# Shaping a minibinder against a HicA toxin

Our target is an addiction module toxin of the HicA family.

Target sequence: MSGRLPTLKARDLISVFKKLGFNEVRHRGAHICFKHPDGRFTLVPYHSSEDIGRGLLRQILREINIPPDELLKLL

Starting binder: DELREIAEKILAKADRGEFISEEEFRRFEKFYLKEAVEEGIDRESYRQVMRRLSRSEIIDIARSFYEELQ

Predicted structure:
């Protein structure tokens, strides 16, 4: 049912995104916009001290078509 | 032009806390989907992100996006 995803800080997820070829395009208030050259897009809430919840993380991975195992390998 | 005017009206309504009908919001979304695709964002990726956001979040993100295109 639910995967074995960790909670992550936004900066850890951003690091993974950069390894995957995503670039920060724009900062939208409390969200950072990430876009891949192939057109994939997502928004990550950014607060320096807060974790991204497992549910939101799962949804973000679906948006960019990254399986949880690939995320875990890049941490 | 016409879609741009609709978008500006809806952003002003949001700033004033006024009611935005479902039809008005769909027209507003159509405008910003077109702008996102022109910037190279994949249509399905855009739609997936929008499904998890509230109307107010979508409007806030779109306002920033619209203002940068000015």
């Amino acid at each position: 049912m639910s995967g074995r995803l960790p909670t992550l800080k936004a900066r850890d997820l951003i690091s993974v995104f950069k390894k995957l070829g995503f670039n920060e395009v724009r900062h939208r208030g409390a969200h950072i916009c990430f876009k891949h050259p192939d057109g994939r897009f997502t928004l990550v809430p950014y607060h320096s001290s807060e974790d991204i919840g497992r549910g939101l993380l799962r949804q973000i991975l679906r948006e960019i078509n990254i399986p949880p195992d690939e995320l875990l390998k890049l941490l | 032009d016409e879609l741009r005017e609709i978008a500006e009206k809806i952003l002003a309504k949001a700033d004033r806390g006024e009611f935005i009908s479902e039809e008005e919001f769909r027209r507003f979304e159509k405008f910003y989907l077109k702008e996102a695709v022109e910037e190279g964002i994949d249509r399905e990726s855009y739609r997936q992100v929008m499904r998890r956001l509230s109307r107010s979040e979508i409007i806030d993100i779109a306002r920033s996006f619209y203002e940068e295109l000015q």

Every structure and binding effect we discuss comes from computation, with nothing measured at the bench.

## The binder's loop and helices 3 and 4

Round 1 takes the starting binder as our reference and mutates it with D42N and S64Y. Its Asp42 makes a backbone hydrogen bond with target Gly39, and its Ser64 rests against target Arg28. The pair appears inconsequential for predicted binding, so the reference stays. Asn42 keeps the bond and Tyr64 also reaches target Gly29, apparently adding little.

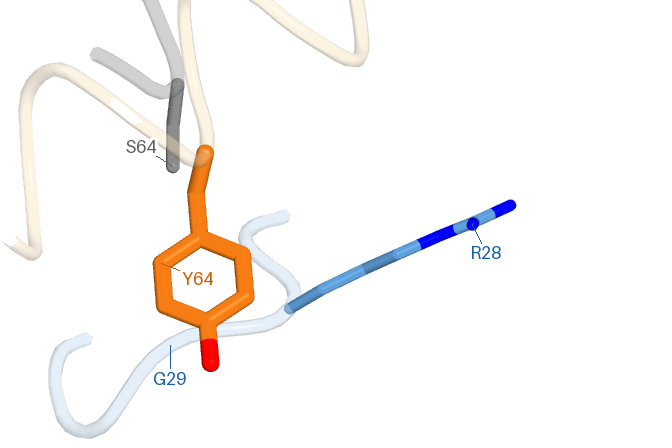
S64Y beside target Arg28 and Gly29, with the old side chain gray, the new one orange and target residues blue. Here and below, any dashes link polar atoms that lie close in one sampled model; the description keeps to bonds found in a majority of the models.

Round 2 tries R52N and E68T. Binder Arg52 hydrogen-bonds to target Thr42 and the Leu43 backbone, lies against Leu56 and Gln59, and salt-bridges Glu63. Binder Glu68 pairs with target Arg26. As long as both mutations are included, we expect the binder to underperform the reference. No reliable pose emerges, but shorter, neutral side chains would presumably forfeit both salt bridges.

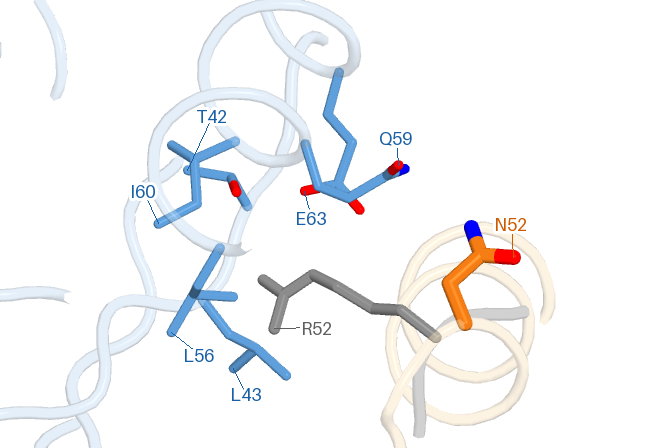
R52N among target Thr42, Leu43, Leu56, Gln59 and Glu63.

Round 3 brings S45F and I61P. Binder Ser45 only grazes the target around Phe41 and Glu63, while Ile61 leans on target Arg28 and Leu43. Judged against the reference, the predicted hold is looser. The variant's placement is uncertain; proline may disrupt helix 4, or phenylalanine may crowd the interface.

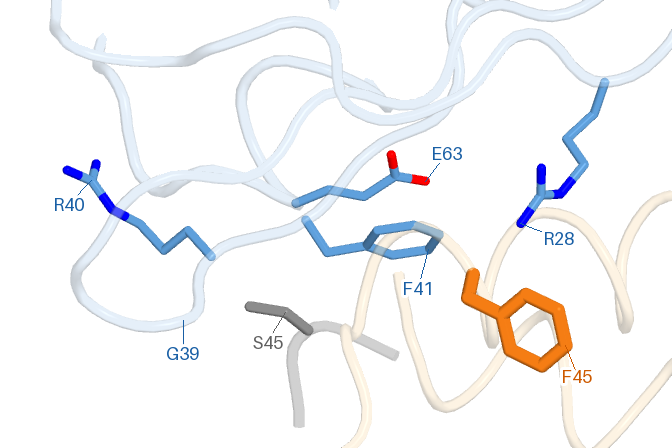
S45F laid onto the earlier pose, near target Gly39, Arg40, Phe41 and Glu63.

Round 4 combines D42M and I61V, where the binder meets target Gly39 and target Arg28 and Leu43, respectively. Together they greatly weaken modelled binding. Valine may underfill isoleucine's space, but without a dependable structure the size of the loss is unexplained.

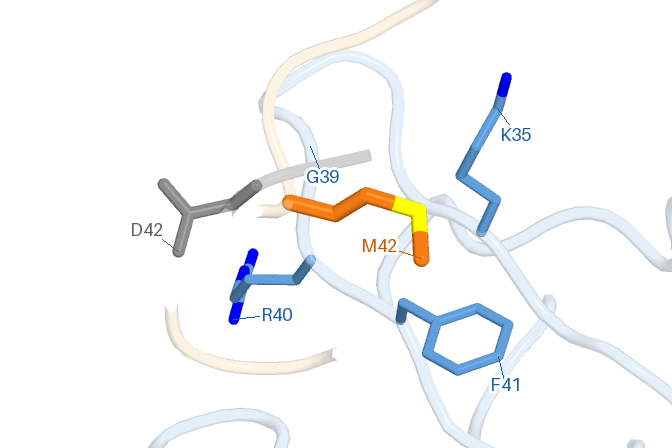
D42M laid onto the earlier pose, near target Lys35, Gly39, Arg40 and Phe41.

Round 5 tests V49K and F65K. Binder Val49 sits against target Phe41, Leu43 and Glu63, and Phe65 against target Arg28. Introduce both lysines and you get a decline in predicted binding. We have no trustworthy pose, though charge in a largely greasy patch, or beside a positive arginine, is plausibly costly.

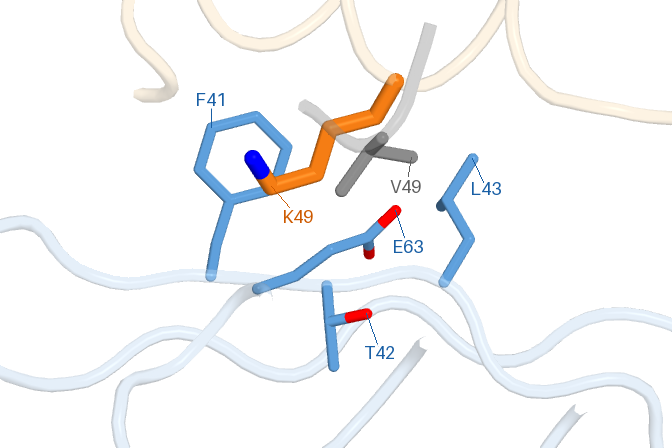
V49K beside target Phe41, Thr42, Leu43 and Glu63.

In round 6, R52Y replaces the arginine linking target Thr42, Leu43 and Glu63, and F65M replaces the ring on target Arg28. The combination appears detrimental to computed binding. Its contacts are unresolved, but tyrosine cannot supply arginine's salt bridge, which may contribute.

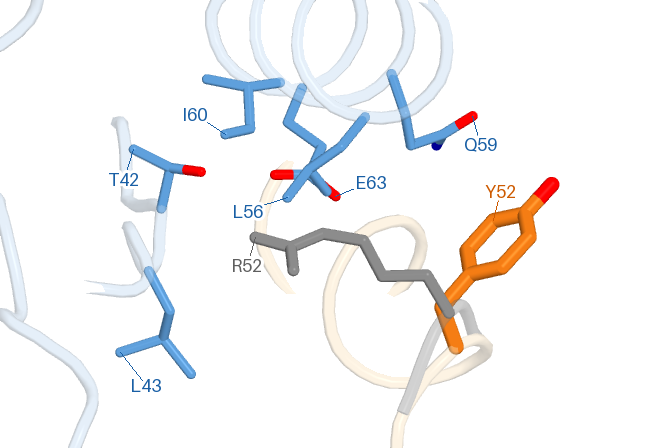
R52Y laid onto the earlier pose, near target Thr42, Leu43 and Glu63.

Round 7 makes I41L and V49I. Binder Ile41 touches target Lys35 and Phe41, and Val49 shares that phenylalanine. With both included, the binder is predicted to track the reference closely, and neither is kept. Both positions retain their partners, and Ile49 adds target Thr42. Binder Asp60 gains a bond to the target's Ala30 backbone as binder Asp42 loses its own bond. Similar aliphatic shapes seem tolerated here.

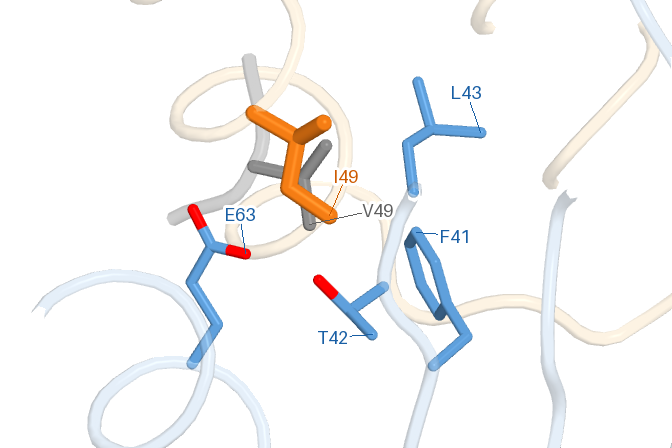
V49I beside target Phe41, Thr42, Leu43 and Glu63.

Round 8 pairs Q48Y with E68Q. Binder Gln48 contacts target Glu63, and Glu68 bridges to target Arg26. Against the reference, the modelled grip is looser. The geometry is unclear; glutamine keeps glutamate's size without its charge, so the lost bridge is a suspect, as is the bulky tyrosine.

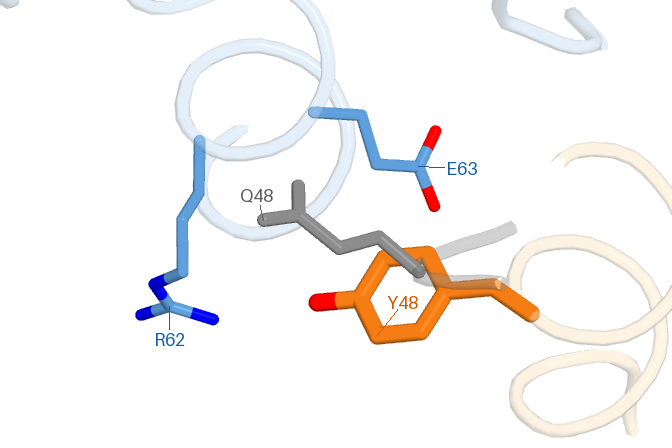
Q48Y near target Arg62 and Glu63.

Round 9 uses E57H, at a residue that brushes target His31, and E68D, at the partner of target Arg26. These mutations weaken predicted binding. No convincing pose results. Aspartate keeps the charge but may lack the reach, though the histidine could equally be responsible.

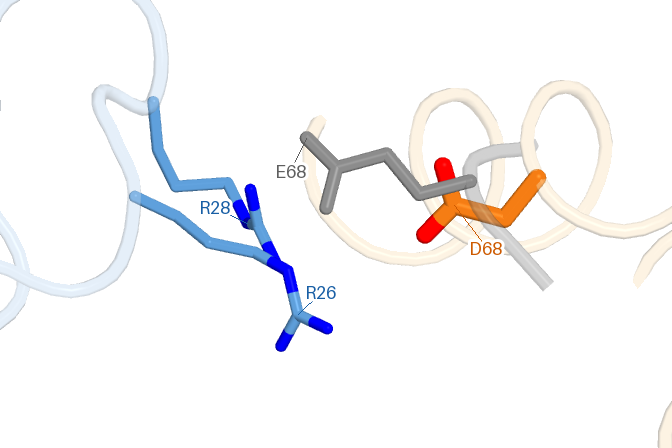
E68D laid onto the earlier pose, near target Arg26 and Arg28.

Round 10 revisits the partners of target Glu63 and Arg28 with R52F and F65I. Introduce these and computed binding declines. Again the binder cannot be placed reliably. Phenylalanine offers neither arginine's charge nor its hydrogen bonds, a likely cost, although the mutation at 65 may share the blame.

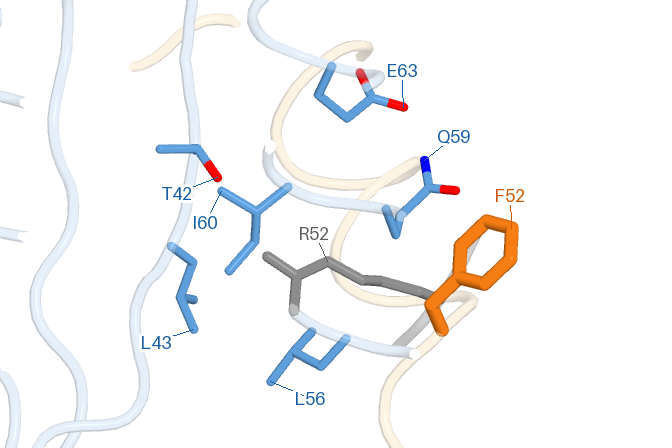
R52F among target Thr42, Leu43, Leu56, Gln59 and Glu63.

Round 11 makes I10V and S45N. Binder Ile10, in helix 1, has no lasting target contact, and Ser45 skims target Gly39, Arg40, Phe41 and Glu63. The pair appears beneficial to predicted binding, and this variant becomes our reference. Asn45 hydrogen-bonds to the backbone of target Phe41 and Glu63, and binder Tyr46 settles against that phenylalanine. Val10 still makes no steady contact, so asparagine's longer polar reach is the likelier cause, though it is not tested alone.

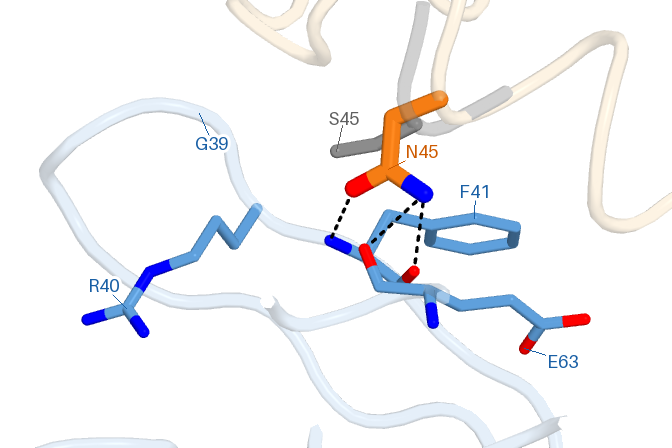
S45N beside target Gly39, Arg40, Phe41 and Glu63.

## Helices 2 and 4 along the target's strands

Round 12 tries E39M and S64E. Binder Glu39 holds target Lys35 through a backbone hydrogen bond, and Ser64 touches target Arg28. As long as both are included, the binder is expected to outbind the reference by a wide margin, so we carry them forward.

Met39 keeps the backbone bond and nestles against target Arg26 and Cys33, while Glu64 bonds to the target's Gly29 backbone. Binder Glu35 now salt-bridges target Arg26 and Arg28, although binder positions 41, 42 and 45 give up some contacts. The new packing and charge pairing probably outweigh those losses.

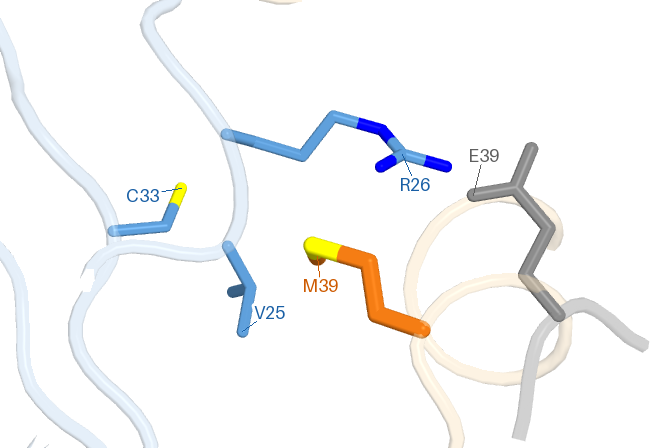
E39M near target Val25, Arg26 and Cys33, with the old binder laid onto the new pose.

Round 13 applies E35V to that partner of the target's arginines, and E38R to a residue just brushing target Arg26. Judged against the reference, the predicted hold is far looser. Neither new residue keeps steady contact, and binder Met39 leaves target Arg26 and Cys33. Removing acids and adding a positive charge probably suits this basic surface poorly.

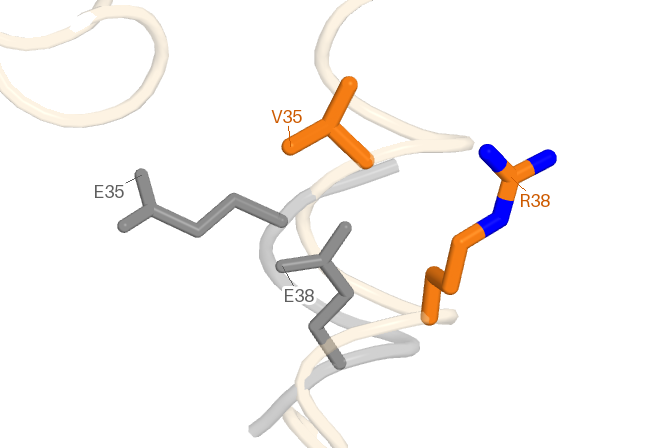
E35V and E38R, with the old binder laid onto the new pose and no target residue close enough to draw.

Round 14 tests M39T and E68T. Binder Met39 lies on target Arg26 and Cys33, and Glu68 now pairs with target Arg28. These mutations sharply weaken modelled binding. Thr39 retains only the backbone bond, Thr68 touches target Arg26 with no charge to offer, and binder Glu35 loses its bridges. Lost packing and lost electrostatics may both matter.

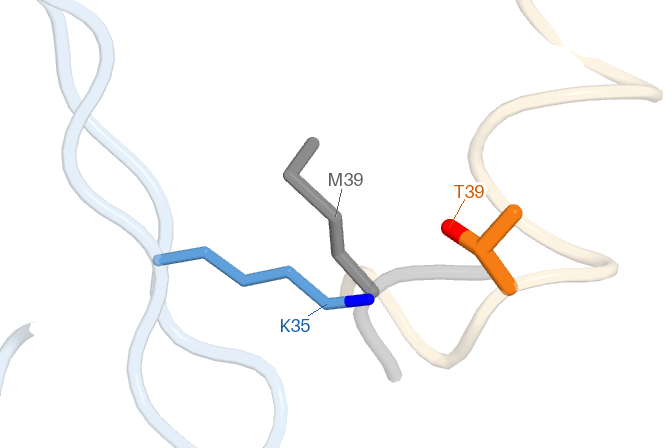
M39T near target Lys35, with the old binder laid onto the new pose.

Round 15 brings E35D and E64S. Binder Glu35 bridges target Arg26 and Arg28, and Glu64 contacts target Arg28 and Gly29. Introduce the pair and you get an improvement in predicted binding, and a new reference. Asp35 bridges only target Arg28, and Ser64 drops the bond to target Gly29. However, binder Met39 reaches target Val25, Ile41 regains target Lys35, and Asp60 bonds to the target's Ala30 backbone. Perhaps shorter side chains let the surrounding surfaces fit more closely.

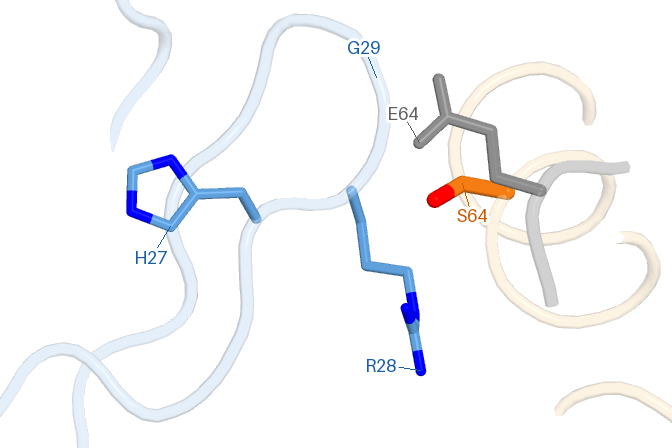
E64S beside target His27, Arg28 and Gly29.

## Around the target's Phe41

Round 16 combines M39R and I41Y. Binder Met39 covers target Val25, Arg26 and Cys33, and Ile41 meets target Lys35 and Phe41. The pair appears severely detrimental to computed binding. The pose shifts: Tyr41 keeps its partners, but Arg39 merely skims target Lys35, and binder Asp35 loses its salt bridge. Repulsion between the new arginine and this basic surface is a plausible cause.

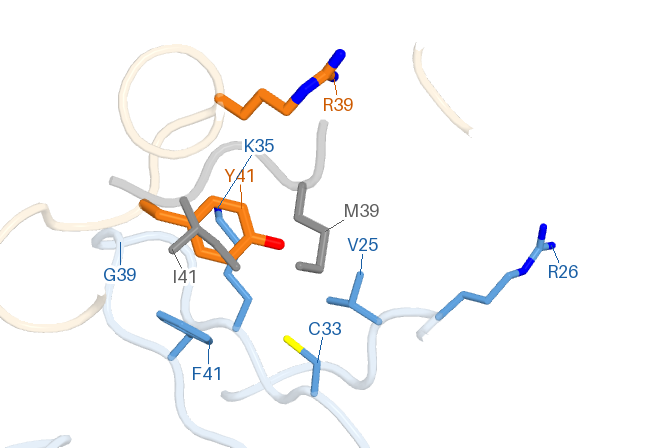
M39R and I41Y near target Val25, Arg26, Cys33, Lys35 and Phe41.

Round 17 couples I41Y, beside target Lys35 and Phe41, with F65L, beside target Arg28. With both included, we expect the binder to fall far short of the reference. Each keeps its partners, yet binder Met39 loses its bond to target Lys35, and binder Ile61 leaves target His31. Tyrosine's bulk may unsettle the loop in a way leucine's does not, but the contacts hardly explain so large a drop.

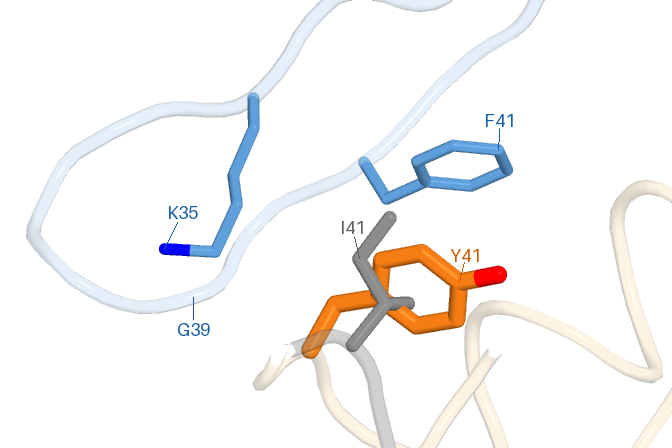
I41Y beside target Lys35, Gly39 and Phe41.

Round 18 makes V49K and E57Q. Binder Val49 touches target Phe41, Leu43 and Glu63, and Glu57 rests on target His31. Compared with the reference, the modelled hold is much looser. Gln57 keeps its contact, while Lys49 trades target Leu43 for Thr42, and binder positions 39, 41 and 61 lose some packing. Despite new salt bridges to target Arg26, charge in this hydrophobic patch again looks costly.

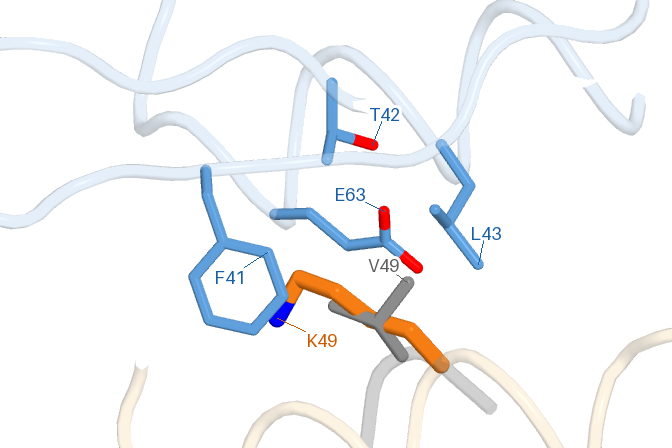
V49K among target Phe41, Thr42, Leu43 and Glu63.

## What this target wants

The top-ranked variant comes from round 15. It carries I10V, E35D, E39M and S45N, and is predicted to bind far better than the start.

Its sequence: DELREIAEKVLAKADRGEFISEEEFRRFEKFYLKDAVEMGIDRENYRQVMRRLSRSEIIDIARSFYEELQ

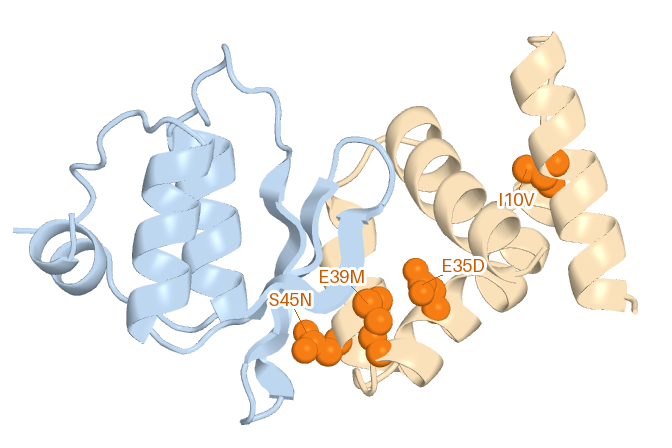
The whole final complex, target pale blue and binder pale orange, with side chains that differ from the start as orange spheres.

Because our mutations come in pairs, each position's preference is an inference. The predictions favor arginine at binder position 52, linking target Thr42, Leu43 and Glu63. Around target Phe41, they favor aliphatic side chains at binder positions 41 and 49. Asparagine at 45 belongs to a favored pair, although its hydrogen bonds do not persist in the final model.

Along the target's basic strands, they favor binder Met39 against target Val25, Arg26 and Cys33, with binder Asp35 and Glu68 pairing with target Arg28. Binder Ile61, Ser64 and Phe65 surround that same arginine, with position 64 the most accommodating.

What they disfavor in the binder is replacing Arg52, removing the acids at 35 or 68, putting positive charge at 39 or 49, tyrosine at 41, or proline or valine at 61. In these models, the target prefers snug nonpolar packing bordered by complementary charges.